Scientist: The target is a polymerase nucleotidyl transferase domain-containing protein from unclassified Bacteroidota, possibly just one domain of it.

Target sequence: MSKLSLPNLPHAQLTSFCDRRGILELAIFGSAVRGELRPDSDLDVLVSFEPDRSVSLLDLAEMELEMEEICGREVEIVTHRAVEASENTIRRKEILESAQPIIQRSAREC

The starting binder is a nanobody: EVQLVESGGGLVQAGGSLRLSCVASGIKSKRPRIAWYRQPPGNERDWVATIINYETEYADSVKGRFTVSRDNAKNTLYLQMNSLEPEDTATYYCWDLRNKIWGQGTLVTVSS

Predicted starting complex, target first:
Amino acid sequence: MSKLSLPNLPHAQLTSFCDRRGILELAIFGSAVRGELRPDSDLDVLVSFEPDRSVSLLDLAEMELEMEEICGREVEIVTHRAVEASENTIRRKEILESAQPIIQRSAREC
Amino acid sequence: EVQLVESGGGLVQAGGSLRLSCVASGIKSKRPRIAWYRQPPGNERDWVATIINYETEYADSVKGRFTVSRDNAKNTLYLQMNSLEPEDTATYYCWDLRNKIWGQGTLVTVSS
């Protein structure tokens, strides 16, 4: 995996966001990873939550809006659990293999 | 200016149906994030249903009886309420998560 010239993202703010929301890993995938991000495209992010974190559709929507403020563009969150549960094995493999982690936390470091 | 206007409330007998509308104006987002809430008389507002990117979630008390849908051309969301019970009596509101704005509400009264 090469060291990509990823979008300039505010790492400190994203780290704080992940701490507050119980996110262990935040990764980007899709057009941002391929260098094809258009000005009006959403940023596609893949998130893994702490094991005890219960997340509703409302929670995800609030997280997307908060990330939009941090990143300056609309964000679409896909959870790792949803990808693993997907019956679309081709899309599942493509997302999981292409995703580039940008924030990683240990659960013990909460 | 962002506004939400609910309509379609009224008096209906138990077992009946009603369709509520939430017309959104001034919203510029391509992916509106809107939830339906209701406030029974003398109580706090309770979550009813959410629709985000065509995905839906429902409170257990309404699952199977209520359906949310969206008409993108009219910037309108609908709440189809079937098999209504007296406990469904409430003022129904829509809530725009992005702008943190409530509509004025529409009253639904379900008589026995």
């Amino acid at each position: 995996m090469s060291k990509l010239s990823l979008p300039n993202l505010p790492h400190a703010q994203l780290t704080s966001f992940c701490d507050r929301r119980g996110i262990l890993e935040l990764a980007i995938f899709g057009s941002a990873v391929r260098g094809e991000l258009r000005p009006d495209s959403d940023l596609d992010v893949l998130v893994s939550f702490e094991p005890d974190r219960s997340v509703s559709l409302l929670d995800l929507a609030e997280m997307e809006l908060e990330m939009e403020e941090i990143c300056g563009r609309e964000v679409e969150i896909v959870t790792h659990r949803a990808v693993e549960a997907s019956e679309n094995t081709i899309r599942r493999k493509e997302i999981l293999e292409s995703a580039q982690p940008i924030i990683q936390r240990s659960a013990r470091e909460c | 200016e962002v506004q939400l206007v609910e309509s379609g409330g009224g008096l209906v007998q138990a077992g009946g149906s009603l369709r509520l509308s939430c017309v959104a104006s001034g919203i510029k987002s391509k992916r509106p994030r809107i939830a339906w809430y209701r406030q029974p008389p003398g109580n706090e507002r309770d979550w009813v249903a959410t629709i985000i990117n065509y995905e839906t979630e429902y409170a257990d008390s309404v699952k199977g009886r209520f359906t949310v849908s969206r008409d993108n051309a009219k910037n309108t969301l609908y709440l189809q309420m079937n098999s209504l019970e007296p406990e469904d009596t409430a003022t129904y509101y829509c809530w725009d998560l992005r702008n943190k704005i409530w509509g004025q509400g529409t009253l639904v009264t379900v008589s026995s």

Where does it sit?

Colleague: On a target helix carrying L57, L58, A61 and L65 alongside acidic E64 and E68, with D40, D42, E74 and E76 on nearby loops and a strand. The binder's CDR2 covers L57, while arginines from CDR1 and CDR3 meet the acids. Numbering is sequential along each chain, with no antibody scheme. Every structure and binding outcome here is computed rather than measured.

Scientist: Is predicted binding better after K30L, or not?

Colleague: Not. It's predicted to be worse. K30, in the binder's CDR1, grazes target D40 and E74, whereas leucine makes no lasting contact. Even a loosely placed positive charge may be useful near these acids.

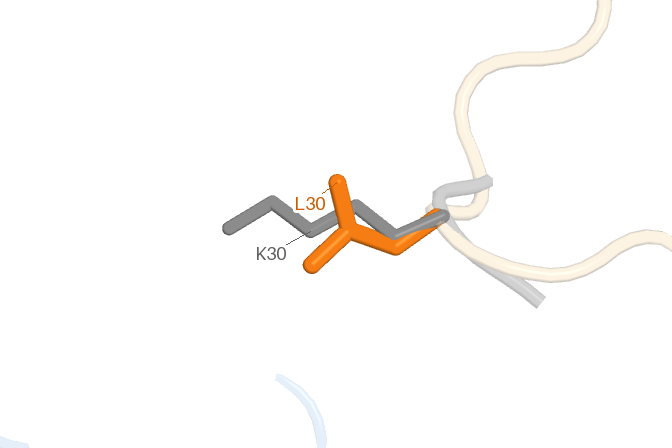
K30L, with the old binder overlaid on the new pose and no target residue near enough to draw; close-ups show old side chains gray, new ones orange and target residues blue. Each close-up shows one of several predicted models, with close polar atoms joined by dashes; the description keeps to bonds found in a majority of the models.

Scientist: Would R31Y hurt how this binder sticks to the target?

Colleague: No, likely no real effect. In CDR1, R31 forms salt bridges with target D42 and E64, hydrogen-bonds to the V75 backbone and rests against E76. Tyrosine keeps only the E76 contact. Binder S29 and R33 also lose contacts, but new packing by L97 and R98 may compensate. We keep the starting design.

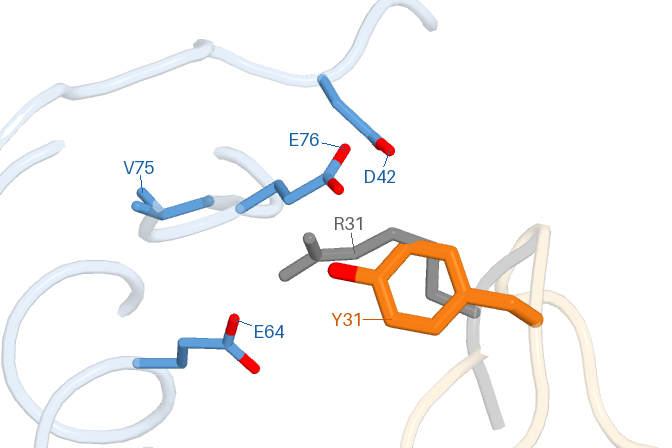
R31Y with target D42, E64, V75 and E76, the old binder overlaid on the new pose.

Scientist: Tell me whether the S29P plus R98Y variant gains or loses affinity.

Colleague: It loses a great deal of predicted affinity. S29 in CDR1 hydrogen-bonds to target E74, and R98 in CDR3 lies against L65 and pairs with E68. Proline removes a hydroxyl and tyrosine a charge, but the variant has no reliable pose, so neither can be singled out.

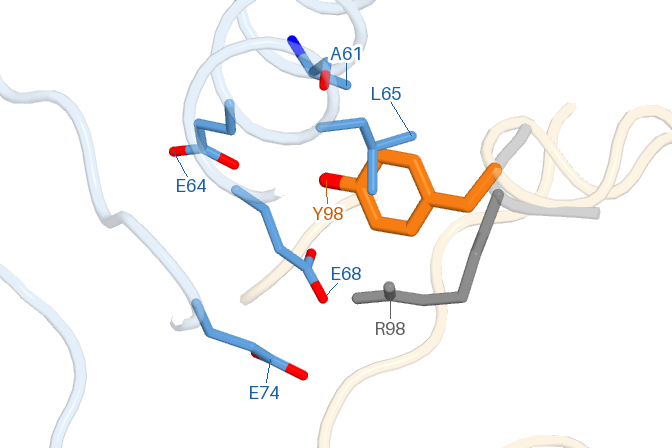
R98Y placed on the earlier pose, near target A61, E64, L65, E68 and E74.

Scientist: I'm tempted to drop S29A plus L97G from the panel. Would that mean missing a better binder?

Colleague: No, drop it; predicted binding declines sharply. Alanine cannot make S29's hydrogen bond to target E74, and glycine removes the CDR3 side chain that touches target L58. Again no trustworthy pose emerges, and either substitution could be responsible.

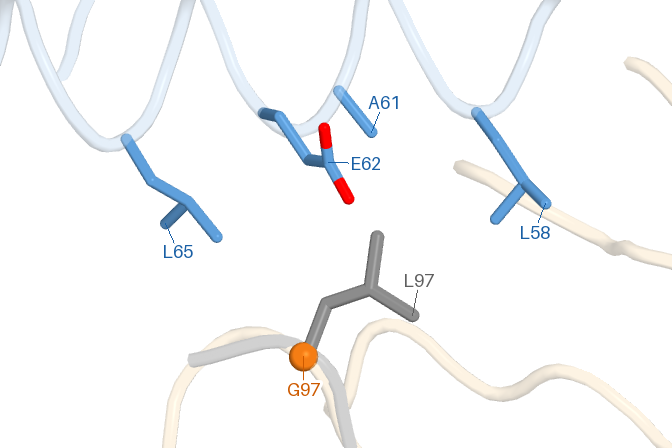
L97G placed on the earlier pose, near target L58, A61, E62 and L65.

Scientist: I'm curious whether Y54D plus L97V leaves the target bound more firmly.

Colleague: Yes, more firmly in the prediction, so this becomes the working design. Position 54 in CDR2 has no stable target contact before or after. At 97, leucine against target L58 gives way to valine against L65, while binder R31 loses its bond to the V75 backbone. The smaller side chain may suit the helix, but we can't divide the credit.

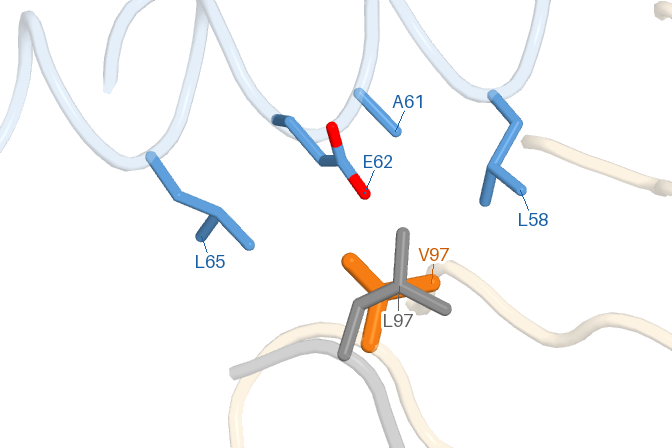
L97V beside target L58, A61, E62 and L65.

Scientist: Does binding improve with R33H plus D54G?

Colleague: No, it's predicted to worsen. R33 in CDR1 lies across target A61 and L65 and forms a salt bridge with E64. Histidine keeps A61 and a hydrogen bond to E64, but misses L65. Position 54 still makes no lasting contact. Among other shifts, binder R98 loses the salt bridge to E74 that it has in the working design. Histidine's shorter, mostly neutral side chain is a plausible cause, though it isn't isolated.

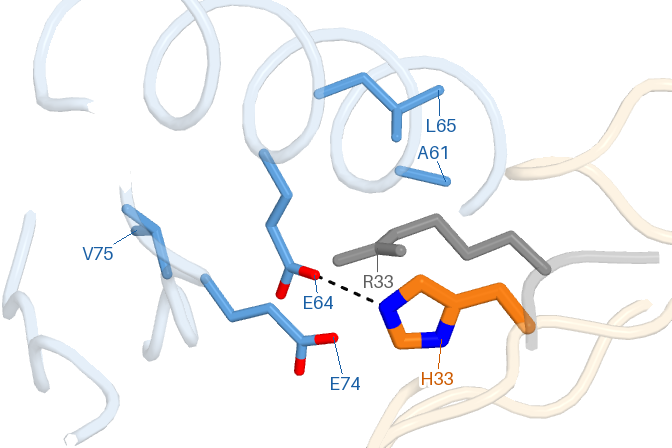
R33H beside target A61, E64, L65, E74 and V75.

Scientist: Would R33Y alone hurt?

Colleague: Yes, it's predicted to hurt. Tyrosine touches target A61 and E64 and hydrogen-bonds to the latter, but gives up the salt bridge and L65. Binder R98 again loses E74, although R31 gains contacts with D42 and V75. A neutral hydrogen bond seems a poor replacement for the ion pair.

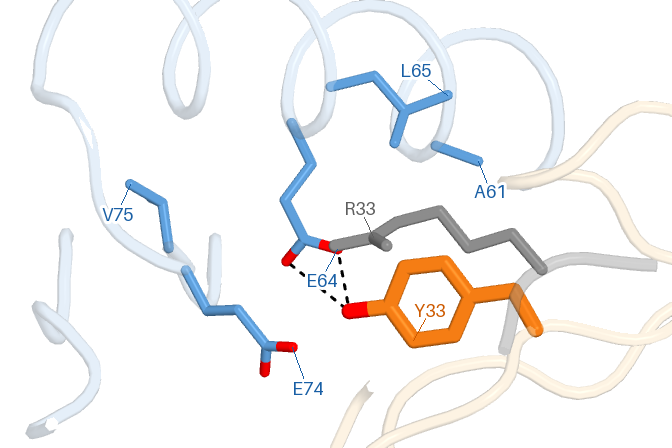
R33Y beside target A61, E64, L65, E74 and V75.

Scientist: Does the K30L plus E57W variant gain or lose affinity?

Colleague: It loses heavily in the prediction. In the working design, K30 hydrogen-bonds to the target's D40 backbone and pairs with D42. Binder E57, in CDR2, rests against target S56 and L57 and bonds to the L57 backbone. The variant has no dependable pose. K30L was already unfavorable, and bulky tryptophan may add to the damage.

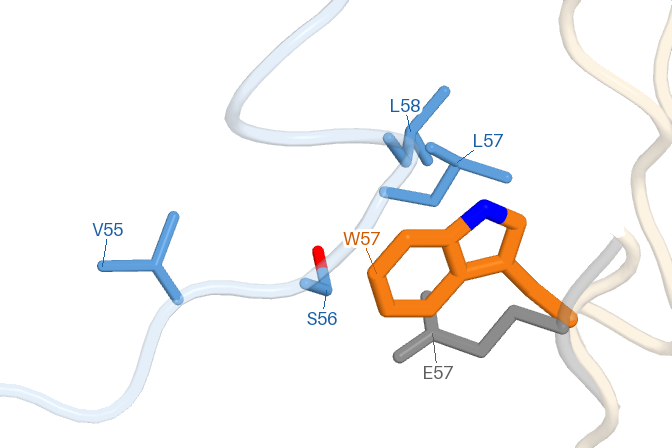
E57W placed on the earlier pose, near target V55, S56, L57 and L58.

Scientist: If I skip K30N plus R33Q, do I miss a better binder?

Colleague: No, predicted binding declines. Asparagine loses K30's hold on target D40 and D42. Glutamine hydrogen-bonds to E64 but lacks R33's packing on A61 and L65. Binder V97 picks up A61, while S29 loses E74. Both replacements are polar but uncharged, which may be insufficient on this acidic surface.

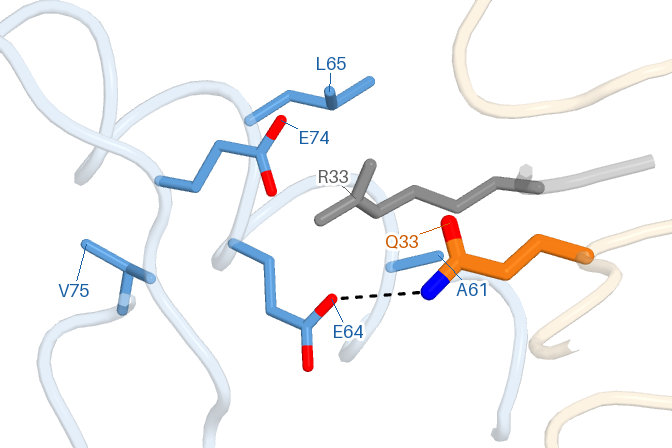
R33Q beside target A61, E64, L65, E74 and V75.

Scientist: Does K30Y plus T56F hold the target more firmly than the working design does?

Colleague: No, less firmly, as modelled. Tyrosine loses the lysine's contacts with target D40 and D42, and position 56 in CDR2 only brushes L57 with either side chain. Binder S29 releases E74 as R31 engages it. Losing lysine is the likelier cause, though the pairing leaves that open.

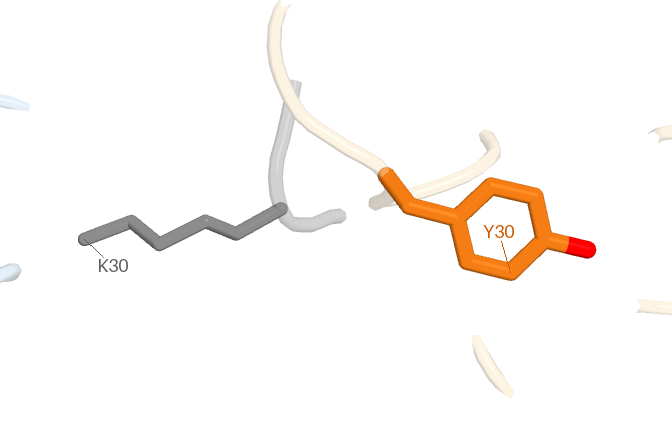
K30Y, with the old binder overlaid on the new pose and no target residue near enough to draw.

Scientist: Is binding better after R33I plus T50M?

Colleague: It's predicted to be worse. Methionine extends CDR2 position 50 from target L57 to L58 as well, and binder N53 and R31 gain contacts along the target strand. But isoleucine keeps only A61 of R33's partners, and binder R98 loses E74. Any benefit from methionine could be masked.

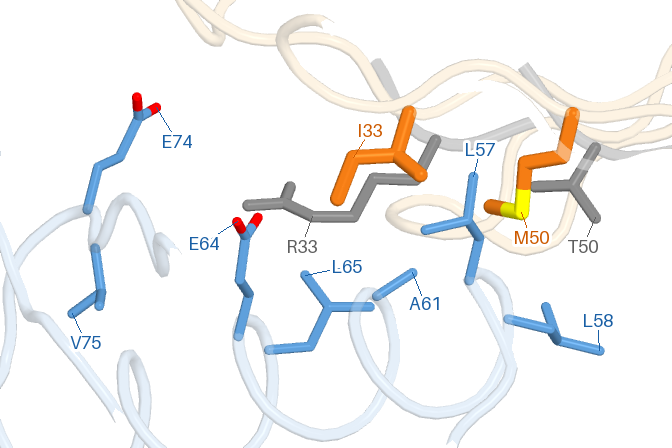
R33I and T50M with target L57, L58, A61, E64, L65, E74 and V75.

Scientist: Would R33L weaken the binder's grip?

Colleague: Yes, that's the prediction. Leucine preserves the packing against both target A61 and L65, but cannot pair with E64. Binder R98 also loses E74, while N53 gains a hydrogen bond to E76. This suggests that nonpolar contact is only part of arginine's job here.

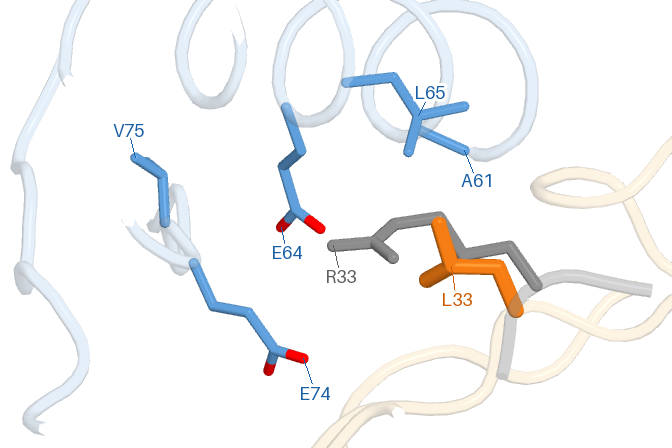
R33L beside target A61, E64, L65, E74 and V75.

Scientist: Tell me whether R98N gains or loses affinity.

Colleague: It loses predicted affinity. R98 lies along target L65 and forms salt bridges with E68 and E74. Short, neutral asparagine merely skims L65. Binder R33 picks up E68 and K30's backbone bonds to E74, apparently without making up the difference.

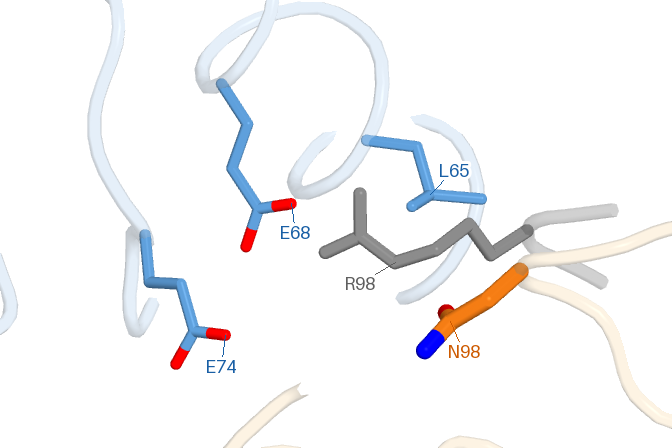
R98N beside target L65, E68 and E74.

Scientist: Would leaving out R31Y plus R33K cost me a better binder?

Colleague: No, binding is expected to decline. R31 now pairs with target E64 and E76, whereas tyrosine only grazes D42 and E76. Lysine at 33 keeps A61 and the E64 salt bridge but loses L65. R31Y made little difference in the starting design, but its contacts have since changed, so I can't blame lysine alone.

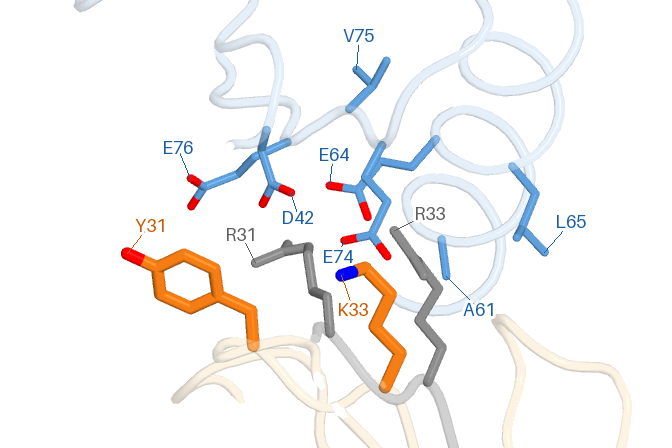
R31Y and R33K with target D42, A61, E64, L65, E74, V75 and E76.

Scientist: I'm curious whether T56P leaves the target bound more firmly.

Colleague: No, less firmly, by the prediction. Threonine and proline both make only glancing contact with target L57. However, binder I52 loses A61 and E55 loses L57, even as N53 gains a bond to E76. Proline's constrained backbone may reshape CDR2 and displace its neighbors.

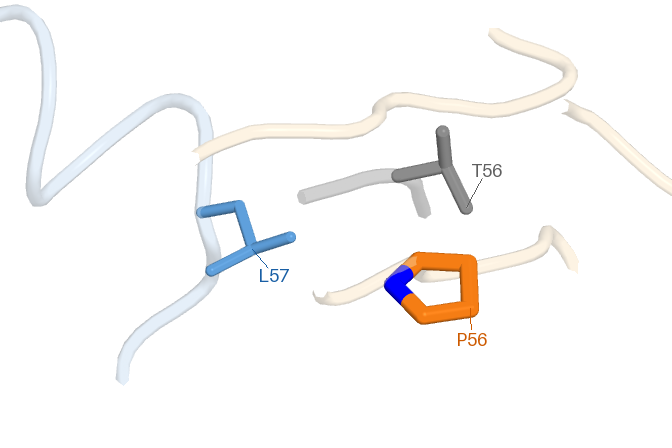
T56P beside target L57.

Scientist: Is binding better after E55R, or not?

Colleague: Better, yes, in the prediction, and it becomes the working design. E55 in CDR2 only rests against target L57. Arginine keeps that contact, adds a salt bridge with E64 and hydrogen-bonds to the I77 backbone. Binder R31 trades E64 for D42, and V97 gains L58. Reversing the charge probably replaces repulsion with attraction, while the long side chain still covers the leucine.

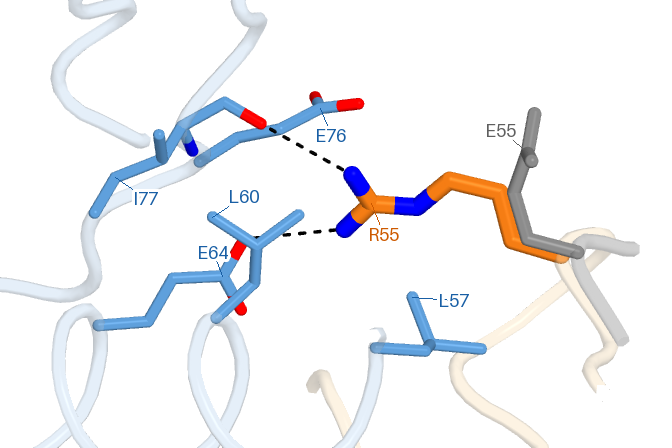
E55R with target L57, L60, E64, E76 and I77.

Scientist: Would R33S hurt how this binder sticks?

Colleague: Yes, it's predicted to hurt badly. R33 now pairs with target E64 and E74 while covering A61 and L65. Serine holds none of these, and binder V97 loses L65 too. Removing both length and charge probably leaves a gap in the interface.

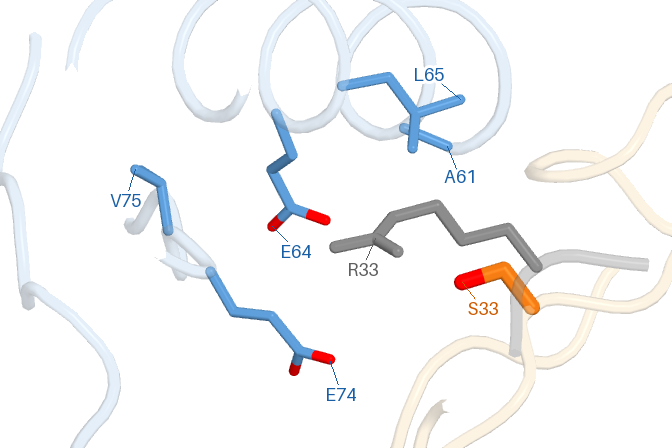
R33S with target A61, E64, L65, E74 and V75.

Scientist: Does the R98K variant gain or lose affinity?

Colleague: It's predicted to lose affinity. Lysine still touches target L65 but forms neither salt bridge, and binder R33 takes up E68. Charge alone seems insufficient; arginine's longer reach and broad guanidinium group may be what lets it span E68 and E74.

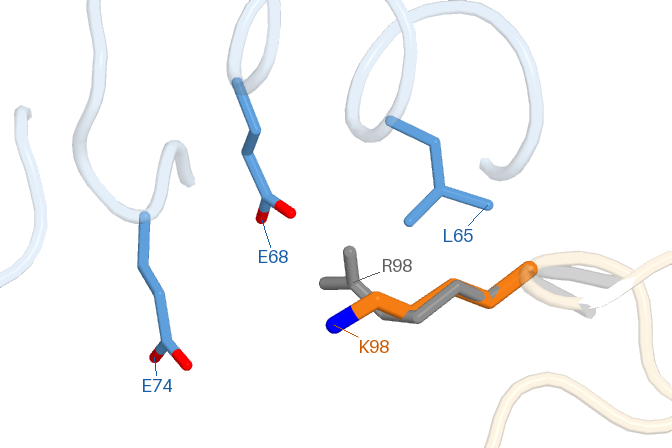
R98K beside target L65, E68 and E74.

Scientist: I'm tempted to drop R98M. Would I be missing a better binder?

Colleague: No, drop it; predicted binding declines. Methionine mimics arginine's nonpolar stem against target L65 but cannot pair with E68 or E74. Binder R33 reaches E68 and K30 touches E74, which apparently doesn't compensate.

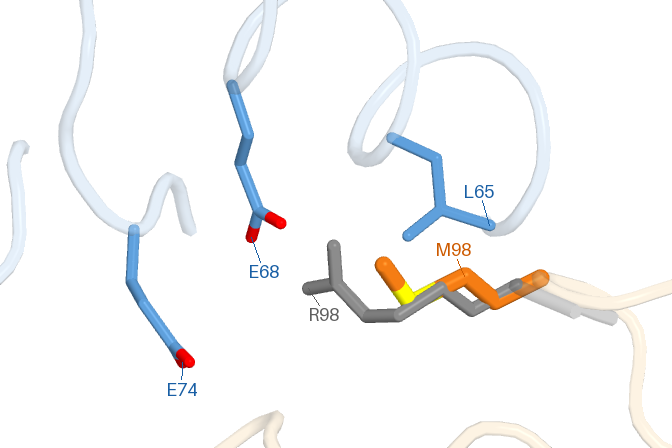
R98M beside target L65, E68 and E74.

Scientist: Which design comes out best overall?

Colleague: The one carrying Y54D, E55R and L97V. It is predicted to bind far better than the start, with moderate confidence in the modelled interface.

Final sequence: EVQLVESGGGLVQAGGSLRLSCVASGIKSKRPRIAWYRQPPGNERDWVATIINDRTEYADSVKGRFTVSRDNAKNTLYLQMNSLEPEDTATYYCWDVRNKIWGQGTLVTVSS

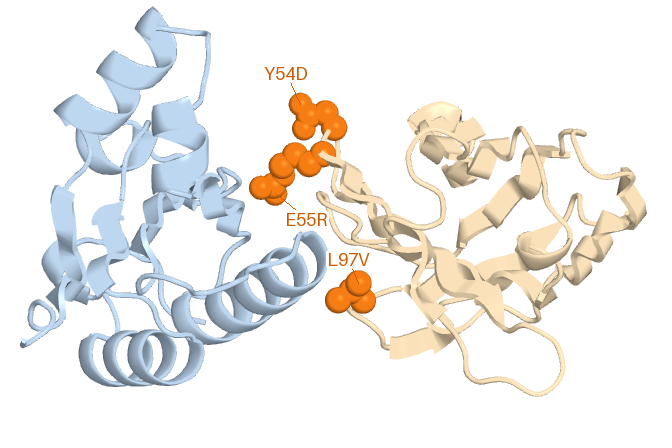
The whole final complex, with the target pale blue, the binder pale orange and side chains that differ from the start as orange spheres.

Scientist: So what does this target want from a binder?

Colleague: The predictions favor long, positively charged side chains that lie across its nonpolar helix face and end at its acids. That means binder R33 over A61 and L65 toward E64 and E74, R55 over L57 toward E64, and R98 over L65 toward E68 and E74. Lysine at 30 suits the loop around target D40, while position 31 tolerated tyrosine in the starting design.

Binder T50, I52 and V97 cover the target's leucines, and S29 and E57 supply hydrogen bonds, though none of these was changed alone. The predictions argue against shortening or neutralizing the arginines at 33 and 98, using lysine at 98, leaving an acid at 55 or putting proline at 56.